Designing a minibinder for a DUF3168 domain protein

The binder covers a largely helical face of its target, a DUF3168 domain-containing protein from Deferribacterales, along with neighbouring loops and strands. All structures and binding effects here come from computation, not measurement.

Target: MVYETARMIAGLLEATGLFRQVFIHGGPPEKAAEEILREPGAAVIYTGEEGQPAGSALRREPVFSVVLKTLTLGRGENAMKASGDALDGVLEALRGLSPAFWRVTDLSSGGRESLYRIDLSLRLKG

Starting binder: SDEEEDEDDEDFDGGFYSRFSKKELEKRAMRMIKLLDPEDKQMGTNILRVLKKSPKGRARRALQHFLRFLAALLRFERRRRDRRDRDRDRQ

Computed backbone of the complex, before any changes:
Amino acid sequence: MVYETARMIAGLLEATGLFRQVFIHGGPPEKAAEEILREPGAAVIYTGEEGQPAGSALRREPVFSVVLKTLTLGRGENAMKASGDALDGVLEALRGLSPAFWRVTDLSSGGRESLYRIDLSLRLKG
Amino acid sequence: SDEEEDEDDEDFDGGFYSRFSKKELEKRAMRMIKLLDPEDKQMGTNILRVLKKSPKGRARRALQHFLRFLAALLRFERRRRDRRDRDRDRQ
């Protein structure tokens, strides 16, 4: 299921029409941004299972990360709205997977690019 | 644009779904969703809704991946049901 799920996430991202490049990446999410060579672009990463403290250590929930770059037209109000609208479109597409948990982190470092990380925990009970 | 036309390099689906229109892929997806367990049926329906809203060119490839995802999910559900049935038969 892991590969098929990663490919489905990539397919949902492709279907948004927001990205010139979408790919599955085998390395850690922190390095994936450097491999997004076309903007807007996104990488899908299987980051493994969430390790839980003793009570939930036996529960296996696959975790996926999406690292995405969007074009940002500066940091003005219009640029913030454009980035927010793009994120809303991505999150709406990913809602179809009914993630048990998700978290969006803004990784932008004050440059012109907008860099975000979305972590998804999926409940594929087995 | 010619930069996207070469994406048919992915030959693992054997080209089987490459002959189907978006509408035919959607119909097949709906039939597979009906076979899912209730807990997964809503997820299948939600994904299909997203893909139906997408432009035809982008949606066809994603629907092909969706059909493969649904097939894998049905196999996963079958293994889960078989395990439950064995556990009950031990009672």

Changes are always in the binder, and the residues they contact are the target's. Each design is built from and compared with the reference, the best design so far.

1. Q: Aspartate 40, in binder helix 5, has no steady contact, while arginine 80, in helix 6, grazes Lys125. Is changing aspartate 40 to asparagine and arginine 80 to alanine likely to hurt the interaction? A: No, it should help, and this becomes the reference. Asn40 hydrogen-bonds to the Lys125 backbone, and Ala80 rests against Gly126. The new bond may contribute, as may removing a positive charge near lysine.

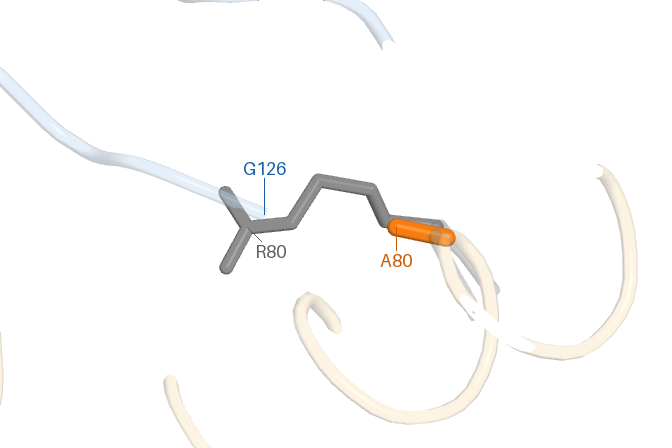
Arginine 80 to alanine beside target Gly126, with the old binder overlaid on the new pose (old side chain gray, new orange, target residues blue). Here and below, any dashes link polar atoms that lie close in one sampled model; the text follows the consensus of the predictions, so the two can differ.

2. Q: In helix 6, arginine 58 lies against Ala15 and Gly17, and glutamate 77 brushes Lys125 and Gly126. Would arginine 58 to lysine with glutamate 77 to tyrosine improve on the reference? A: No, the prediction is a lateral move, and the reference stays. Lys58 meets Glu14 and Ala15, while Tyr77 only skims Gly126. Lysine probably substitutes adequately as another long, positive side chain.

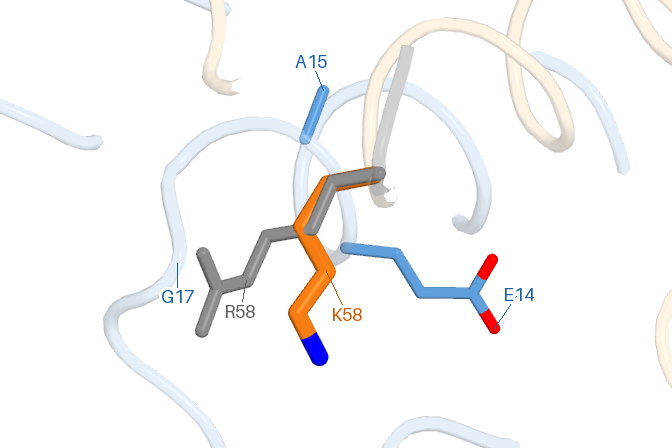
Arginine 58 to lysine, with target Glu14, Ala15 and Gly17.

3. Q: Alanine 29, in helix 4, has no lasting contact, whereas phenylalanine 76, in helix 6, touches Arg60, Leu124, Lys125 and Gly126. What do alanine 29 to valine and phenylalanine 76 to alanine do to affinity? A: They raise predicted affinity, and both carry forward. Val29 makes no steady contact and Ala76 just reaches Met1 and Gly126. Binder Asn40 loses its hydrogen bond, but Phe69 gains Leu97 and Asp87 bonds to Ser56. Less bulk may let the helix settle differently, though valine could also matter.

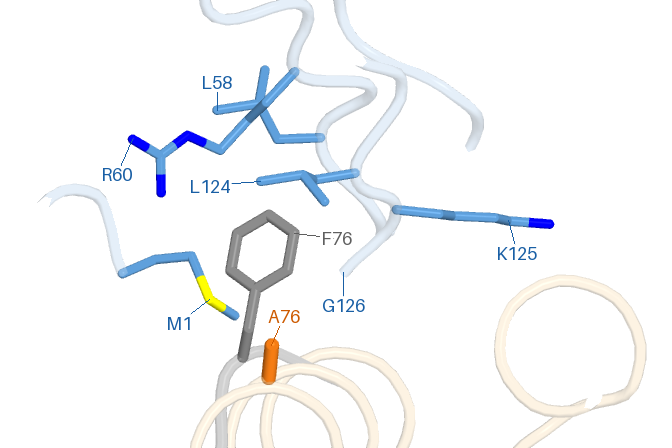
Phenylalanine 76 to alanine, with target Met1, Arg60 and Leu124 through Gly126.

4. Q: Asparagine 46, in helix 5, touches Gly96 and hydrogen-bonds to Ser98, and loop proline 55 grazes Ala15. How will asparagine 46 to threonine and proline 55 to isoleucine affect complex formation? A: It is predicted to be disfavoured, so neither is kept. Thr46 retains only Gly96, Ile55 has no steady partner, and binder Phe69 trades Glu4 and Leu97 for Met1. Branched threonine may fit poorly, or the loop may need proline's rigidity.

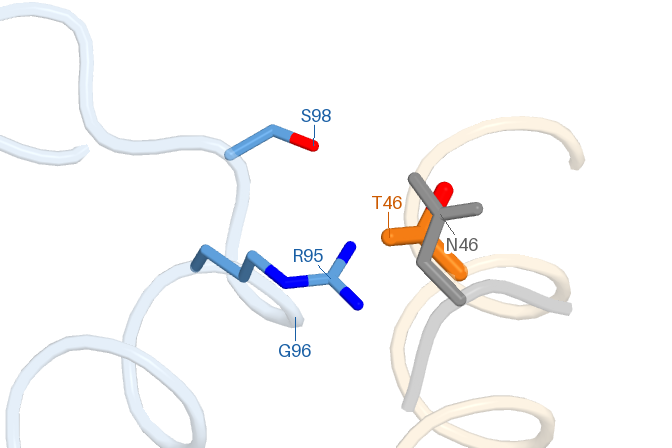
Asparagine 46 to threonine, with target Arg95, Gly96 and Ser98.

5. Q: In helix 6, phenylalanine 66 sits against Met8, and arginine 83 hydrogen-bonds to the Gly126 backbone. Do phenylalanine 66 to leucine and arginine 83 to tyrosine improve or worsen binding? A: Neither, as predicted binding is about level, and the reference stands. Leu66 still meets Met8, while Tyr83 loses contact. Apparently Met8 needs no ring here, and the arginine's bond is dispensable.

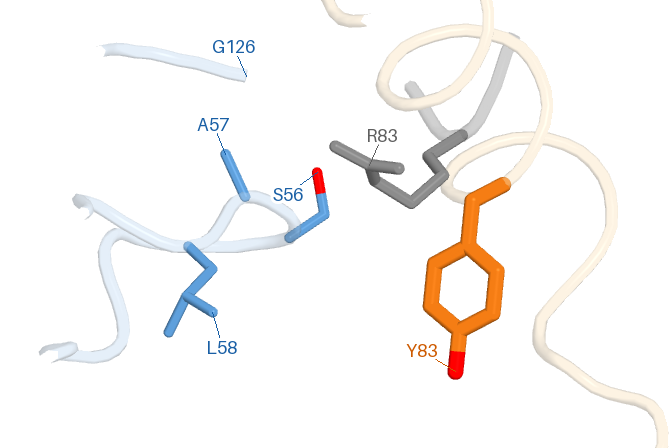
Arginine 83 to tyrosine, with target Ser56, Ala57, Leu58 and Gly126.

6. Q: Along helix 6, histidine 65 touches Arg7 and leucine 73 touches Met1. Are histidine 65 to tyrosine and leucine 73 to phenylalanine likely to hurt the interaction? A: Yes, the predicted loss is large, and both are dropped. Tyr65 adds Gly11 and Phe73 adds Leu124, but binder Asn46 loses its bond to Ser98 and Phe69 leaves Glu4. The larger side chains may push the helix out of position.

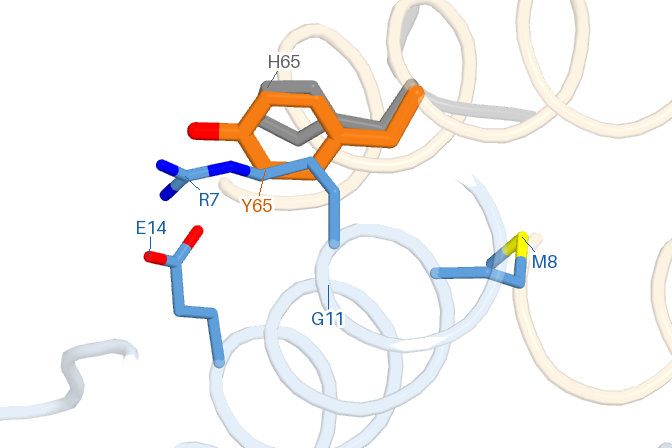
Histidine 65 to tyrosine, with target Arg7, Met8, Gly11 and Glu14.

7. Q: Leucine 51, in helix 5, meets Leu12, and histidine 65 meets Arg7. Would leucine 51 to histidine with histidine 65 to phenylalanine improve on the reference? A: No, it is a predicted setback and is discarded. Phe65 keeps Arg7, but His51 touches Ala15 instead of Leu12, and binder Phe66 loses Met8. Polar histidine may suit this hydrophobic patch poorly, although a larger ring at 65 is again a suspect.

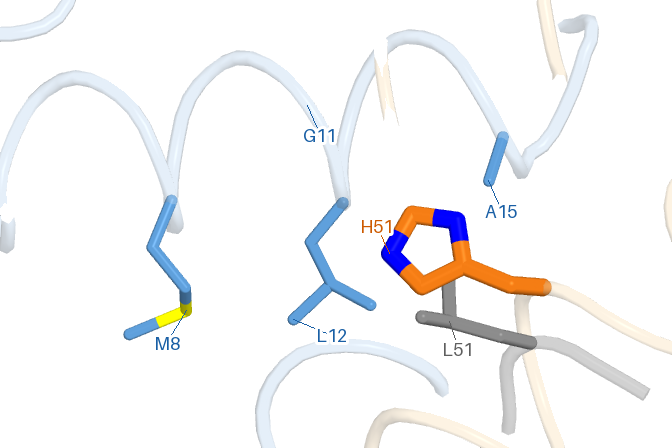
Leucine 51 to histidine, with target Met8, Gly11, Leu12 and Ala15.

8. Q: In helix 6, alanine 72 contacts Met1 and Glu4, and alanine 80 brushes Gly126. What do alanine 72 to glutamate and alanine 80 to proline do to affinity? A: They lower predicted affinity, so the reference stays. Glu72 keeps both partners but brings negative charge close to Glu4, and Pro80 has no steady contact. Repulsion and a proline-distorted helix are both plausible causes.

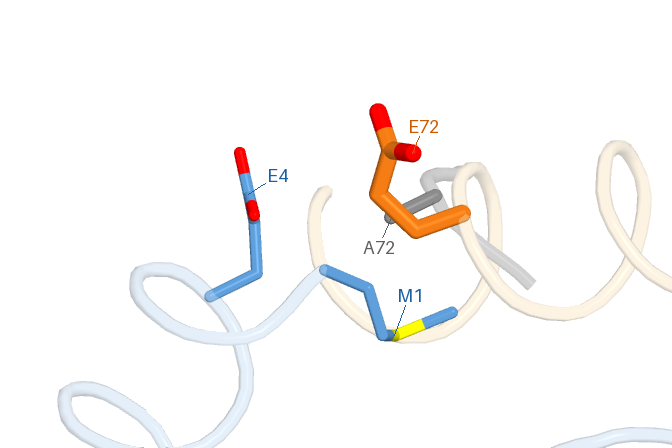
Alanine 72 to glutamate, with target Met1 and Glu4.

9. Q: In helix 6, phenylalanine 69 nestles among Glu4, Thr5, Met8 and Leu97, while arginine 84 skims Ser56. How will phenylalanine 69 to glutamine and arginine 84 to phenylalanine affect complex formation? A: It is predicted to be strongly disfavoured, and neither is kept. The binder cannot be placed reliably, so its contacts are unknown. Putting a polar amide into a hydrophobic contact seems the likelier cause.

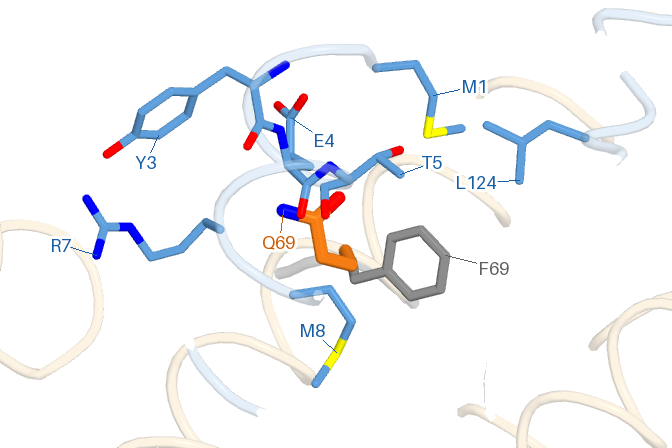
Phenylalanine 69 to glutamine, overlaid on the reference pose near target Met1, Glu4, Thr5 and Met8.

10. Q: Alanine 76 lightly touches Met1 and Gly126, and alanine 80 grazes Gly126. Do alanine 76 to isoleucine and alanine 80 to arginine improve or worsen binding? A: They worsen predicted binding and are dropped. Ile76 leans on Met1 and Arg80 on Lys125, while binder Phe69 exchanges Glu4 for Met1. Together with designs 1 and 3, this suggests that this stretch of helix prefers small side chains.

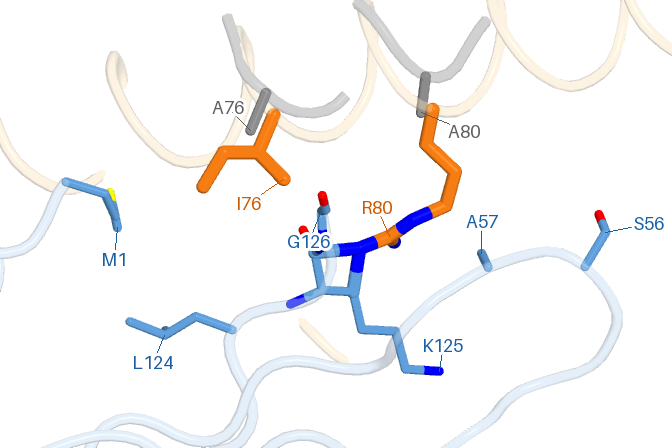
Alanine 76 to isoleucine and alanine 80 to arginine, with target Met1, Ser56, Ala57 and Leu124 through Gly126.

11. Q: Isoleucine 47, in helix 5, contacts Met8, Gly96 and Leu97, and phenylalanine 69 contacts Glu4, Thr5, Met8 and Leu97. Are isoleucine 47 to proline and phenylalanine 69 to leucine likely to hurt the interaction? A: Yes, severely in the prediction, so the reference stands. No dependable binding arrangement emerges. Proline could disrupt helix 5 where it meets the target, though this pair alone cannot clear leucine.

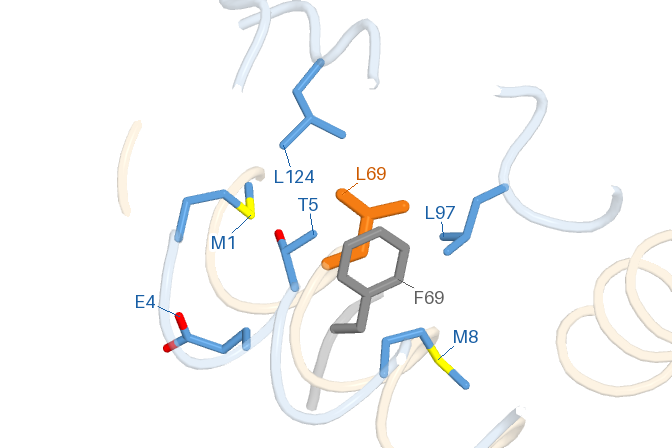
Phenylalanine 69 to leucine, overlaid on the reference pose near target Glu4, Thr5, Met8 and Leu97.

12. Q: Asparagine 46 touches Gly96 and bonds to Ser98, and phenylalanine 66 rests on Met8. Would asparagine 46 to glycine with phenylalanine 66 to alanine improve on the reference? A: Yes, it is a predicted improvement and becomes the reference. Gly46 just brushes Gly96, and Ala66 still touches Met8. Some contacts vanish, but binder Glu39 forms a salt bridge with Arg59, Asn40 regains the Lys125 backbone, and Met43 reaches Leu124. Trimming may let helix 5 reseat. The Ser98 bond is evidently expendable, so its loss alone is unlikely to explain design 4.

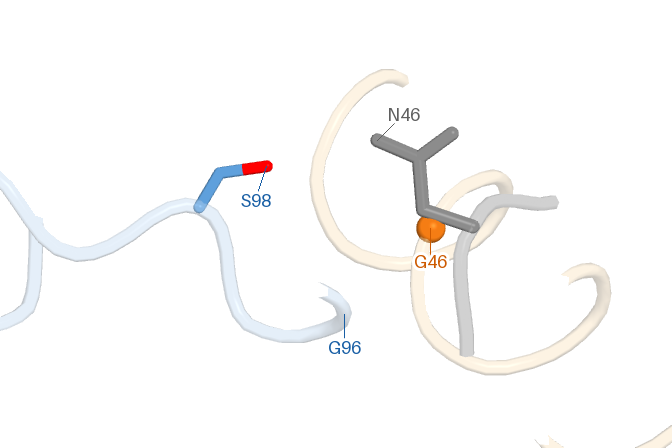
Asparagine 46 to glycine, with target Gly96 and Ser98.

13. Q: Isoleucine 47 touches Met8 and Leu97 and shares a backbone hydrogen bond with Gly96. Arginine 58 lies along Ala15, Thr16 and Gly17, bonding to the Ala15 backbone. What do isoleucine 47 to valine and arginine 58 to alanine do to affinity? A: They leave predicted affinity about unchanged and are not adopted. Val47 touches Met8 and Leu12 and keeps the backbone bond, while Ala58 touches only Ala15. Valine probably preserves enough hydrophobic contact, and the arginine again looks optional.

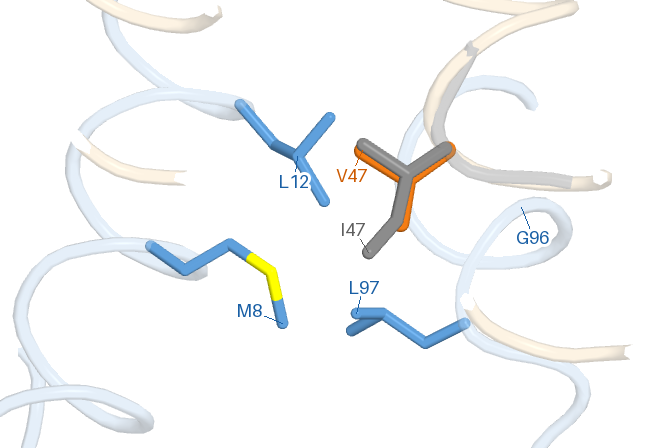
Isoleucine 47 to valine, with target Met8, Leu12, Gly96 and Leu97.

14. Q: Valine 50, in helix 5, sits against Leu12 and Ala93, and arginine 84 grazes Ser56. How will valine 50 to serine and arginine 84 to isoleucine affect complex formation? A: It is predicted to be disfavoured, and the reference stays. Ser50 hydrogen-bonds to the Ala93 backbone, Ile84 rests on Ser56, and binder Lys53 gains a salt bridge with Glu92. These gains may not repay the lost hydrophobic cover over Leu12.

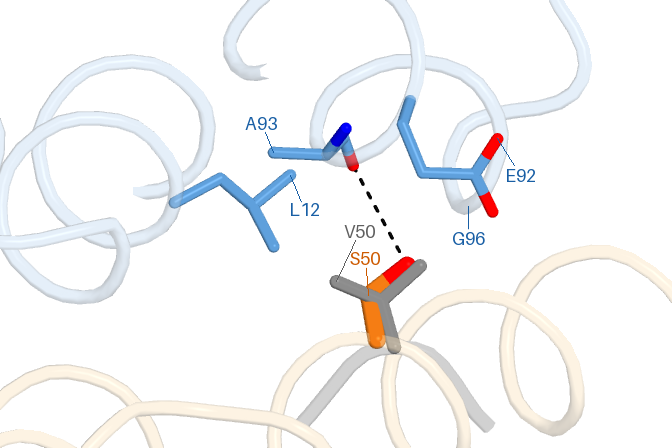
Valine 50 to serine, with target Leu12, Glu92, Ala93 and Gly96.

15. Q: Lysine 53, in helix 5, has no steady partner, and alanine 76 rests against Gly126. Do lysine 53 to asparagine and alanine 76 to tyrosine improve or worsen binding? A: They worsen predicted binding and are discarded. Asn53 also lacks a partner. Tyr76 reaches Met1, Arg60, Lys125 and Gly126 and bonds to the Leu58 backbone, but binder Glu39 loses a salt bridge with Lys125 and Ala80 leaves Ala57. Bulk at 76 again seems to cost contacts elsewhere.

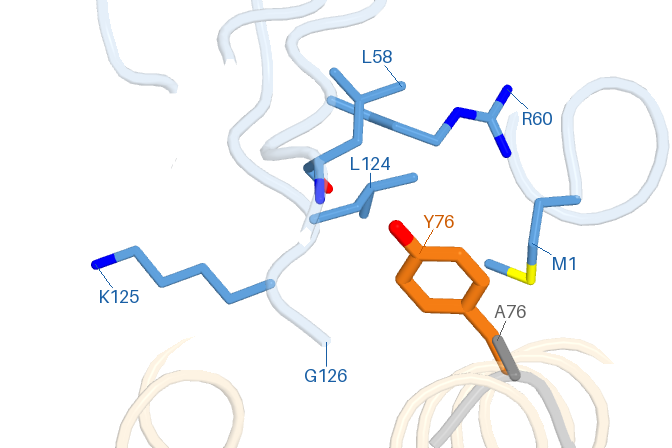
Alanine 76 to tyrosine, with target Met1, Leu58, Arg60, Lys125 and Gly126.

16. Q: Methionine 43, in helix 5, covers Leu97 and Leu124, and phenylalanine 69 touches Met1, Glu4, Thr5 and Met8. Are methionine 43 to lysine and phenylalanine 69 to threonine likely to hurt the interaction? A: Yes, the predicted damage is large, and neither is kept. The binder's position becomes uncertain. Both changes bring polar groups to hydrophobic surface, so either could be responsible.

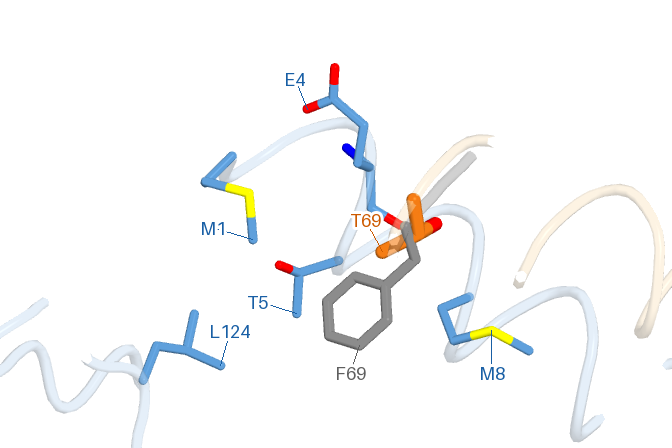
Phenylalanine 69 to threonine, overlaid on the reference pose near target Met1, Glu4, Thr5, Met8 and Leu124.

17. Q: Phenylalanine 69 contacts Met1, Glu4, Thr5 and Met8, and leucine 73 contacts Met1 and Leu124. Would phenylalanine 69 to leucine with leucine 73 to valine improve on the reference? A: No, it is predicted to be a lateral move, and the reference remains. Leu69 keeps Glu4, Thr5 and Met8, and Val73 keeps Met1. Position 69 apparently needs hydrophobic bulk rather than a ring, which points toward proline as the problem in design 11.

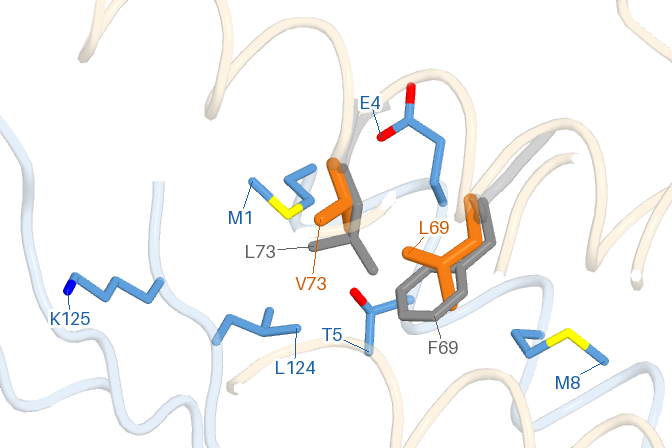
Phenylalanine 69 to leucine and leucine 73 to valine, with target Met1, Glu4, Thr5, Met8, Leu124 and Lys125.

Design 12 is the best overall, with a confidently modelled interface and far better predicted binding than the start. It carries the changes from designs 1, 3 and 12: Val29, Asn40, Gly46, Ala66, Ala76 and Ala80.

Final binder: SDEEEDEDDEDFDGGFYSRFSKKELEKRVMRMIKLLDPENKQMGTGILRVLKKSPKGRARRALQHALRFLAALLRAERRARDRRDRDRDRQ

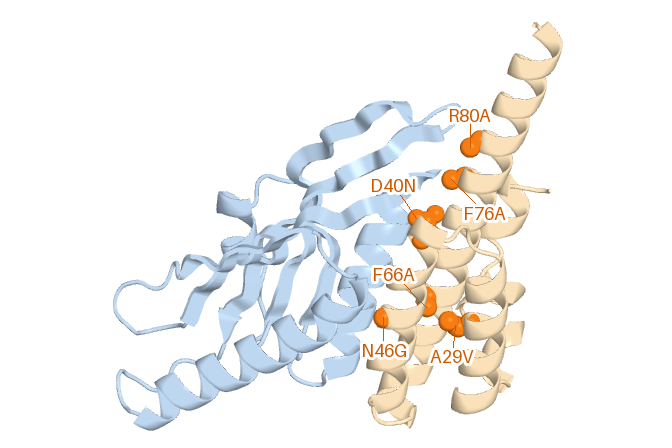
The final complex, with the target pale blue, the binder pale orange and side chains differing from the start as orange spheres.

The predictions favour a binder that covers target Met1, Met8, Leu12, Leu97 and Leu124 with hydrophobic side chains from two helices. Binder position 69 suits phenylalanine or leucine, 47 isoleucine or valine, and 73 leucine or valine, supported by Met43, Val50 and Leu51. Small residues are favoured at 46, 66, 76 and 80. At the edge, binder Glu39 pairs with target Arg59 and Lys125, and Asn40 bonds to the Lys125 backbone, while positions 58 and 83 appear tolerant.

Because changes came in pairs, individual blame remains an inference. The predictions nevertheless argue against polar replacements at 43, 50, 51 and 69, prolines within the binding helices, negative charge facing target Glu4, and larger side chains at 65, 73, 76 and 80, even when they add contacts.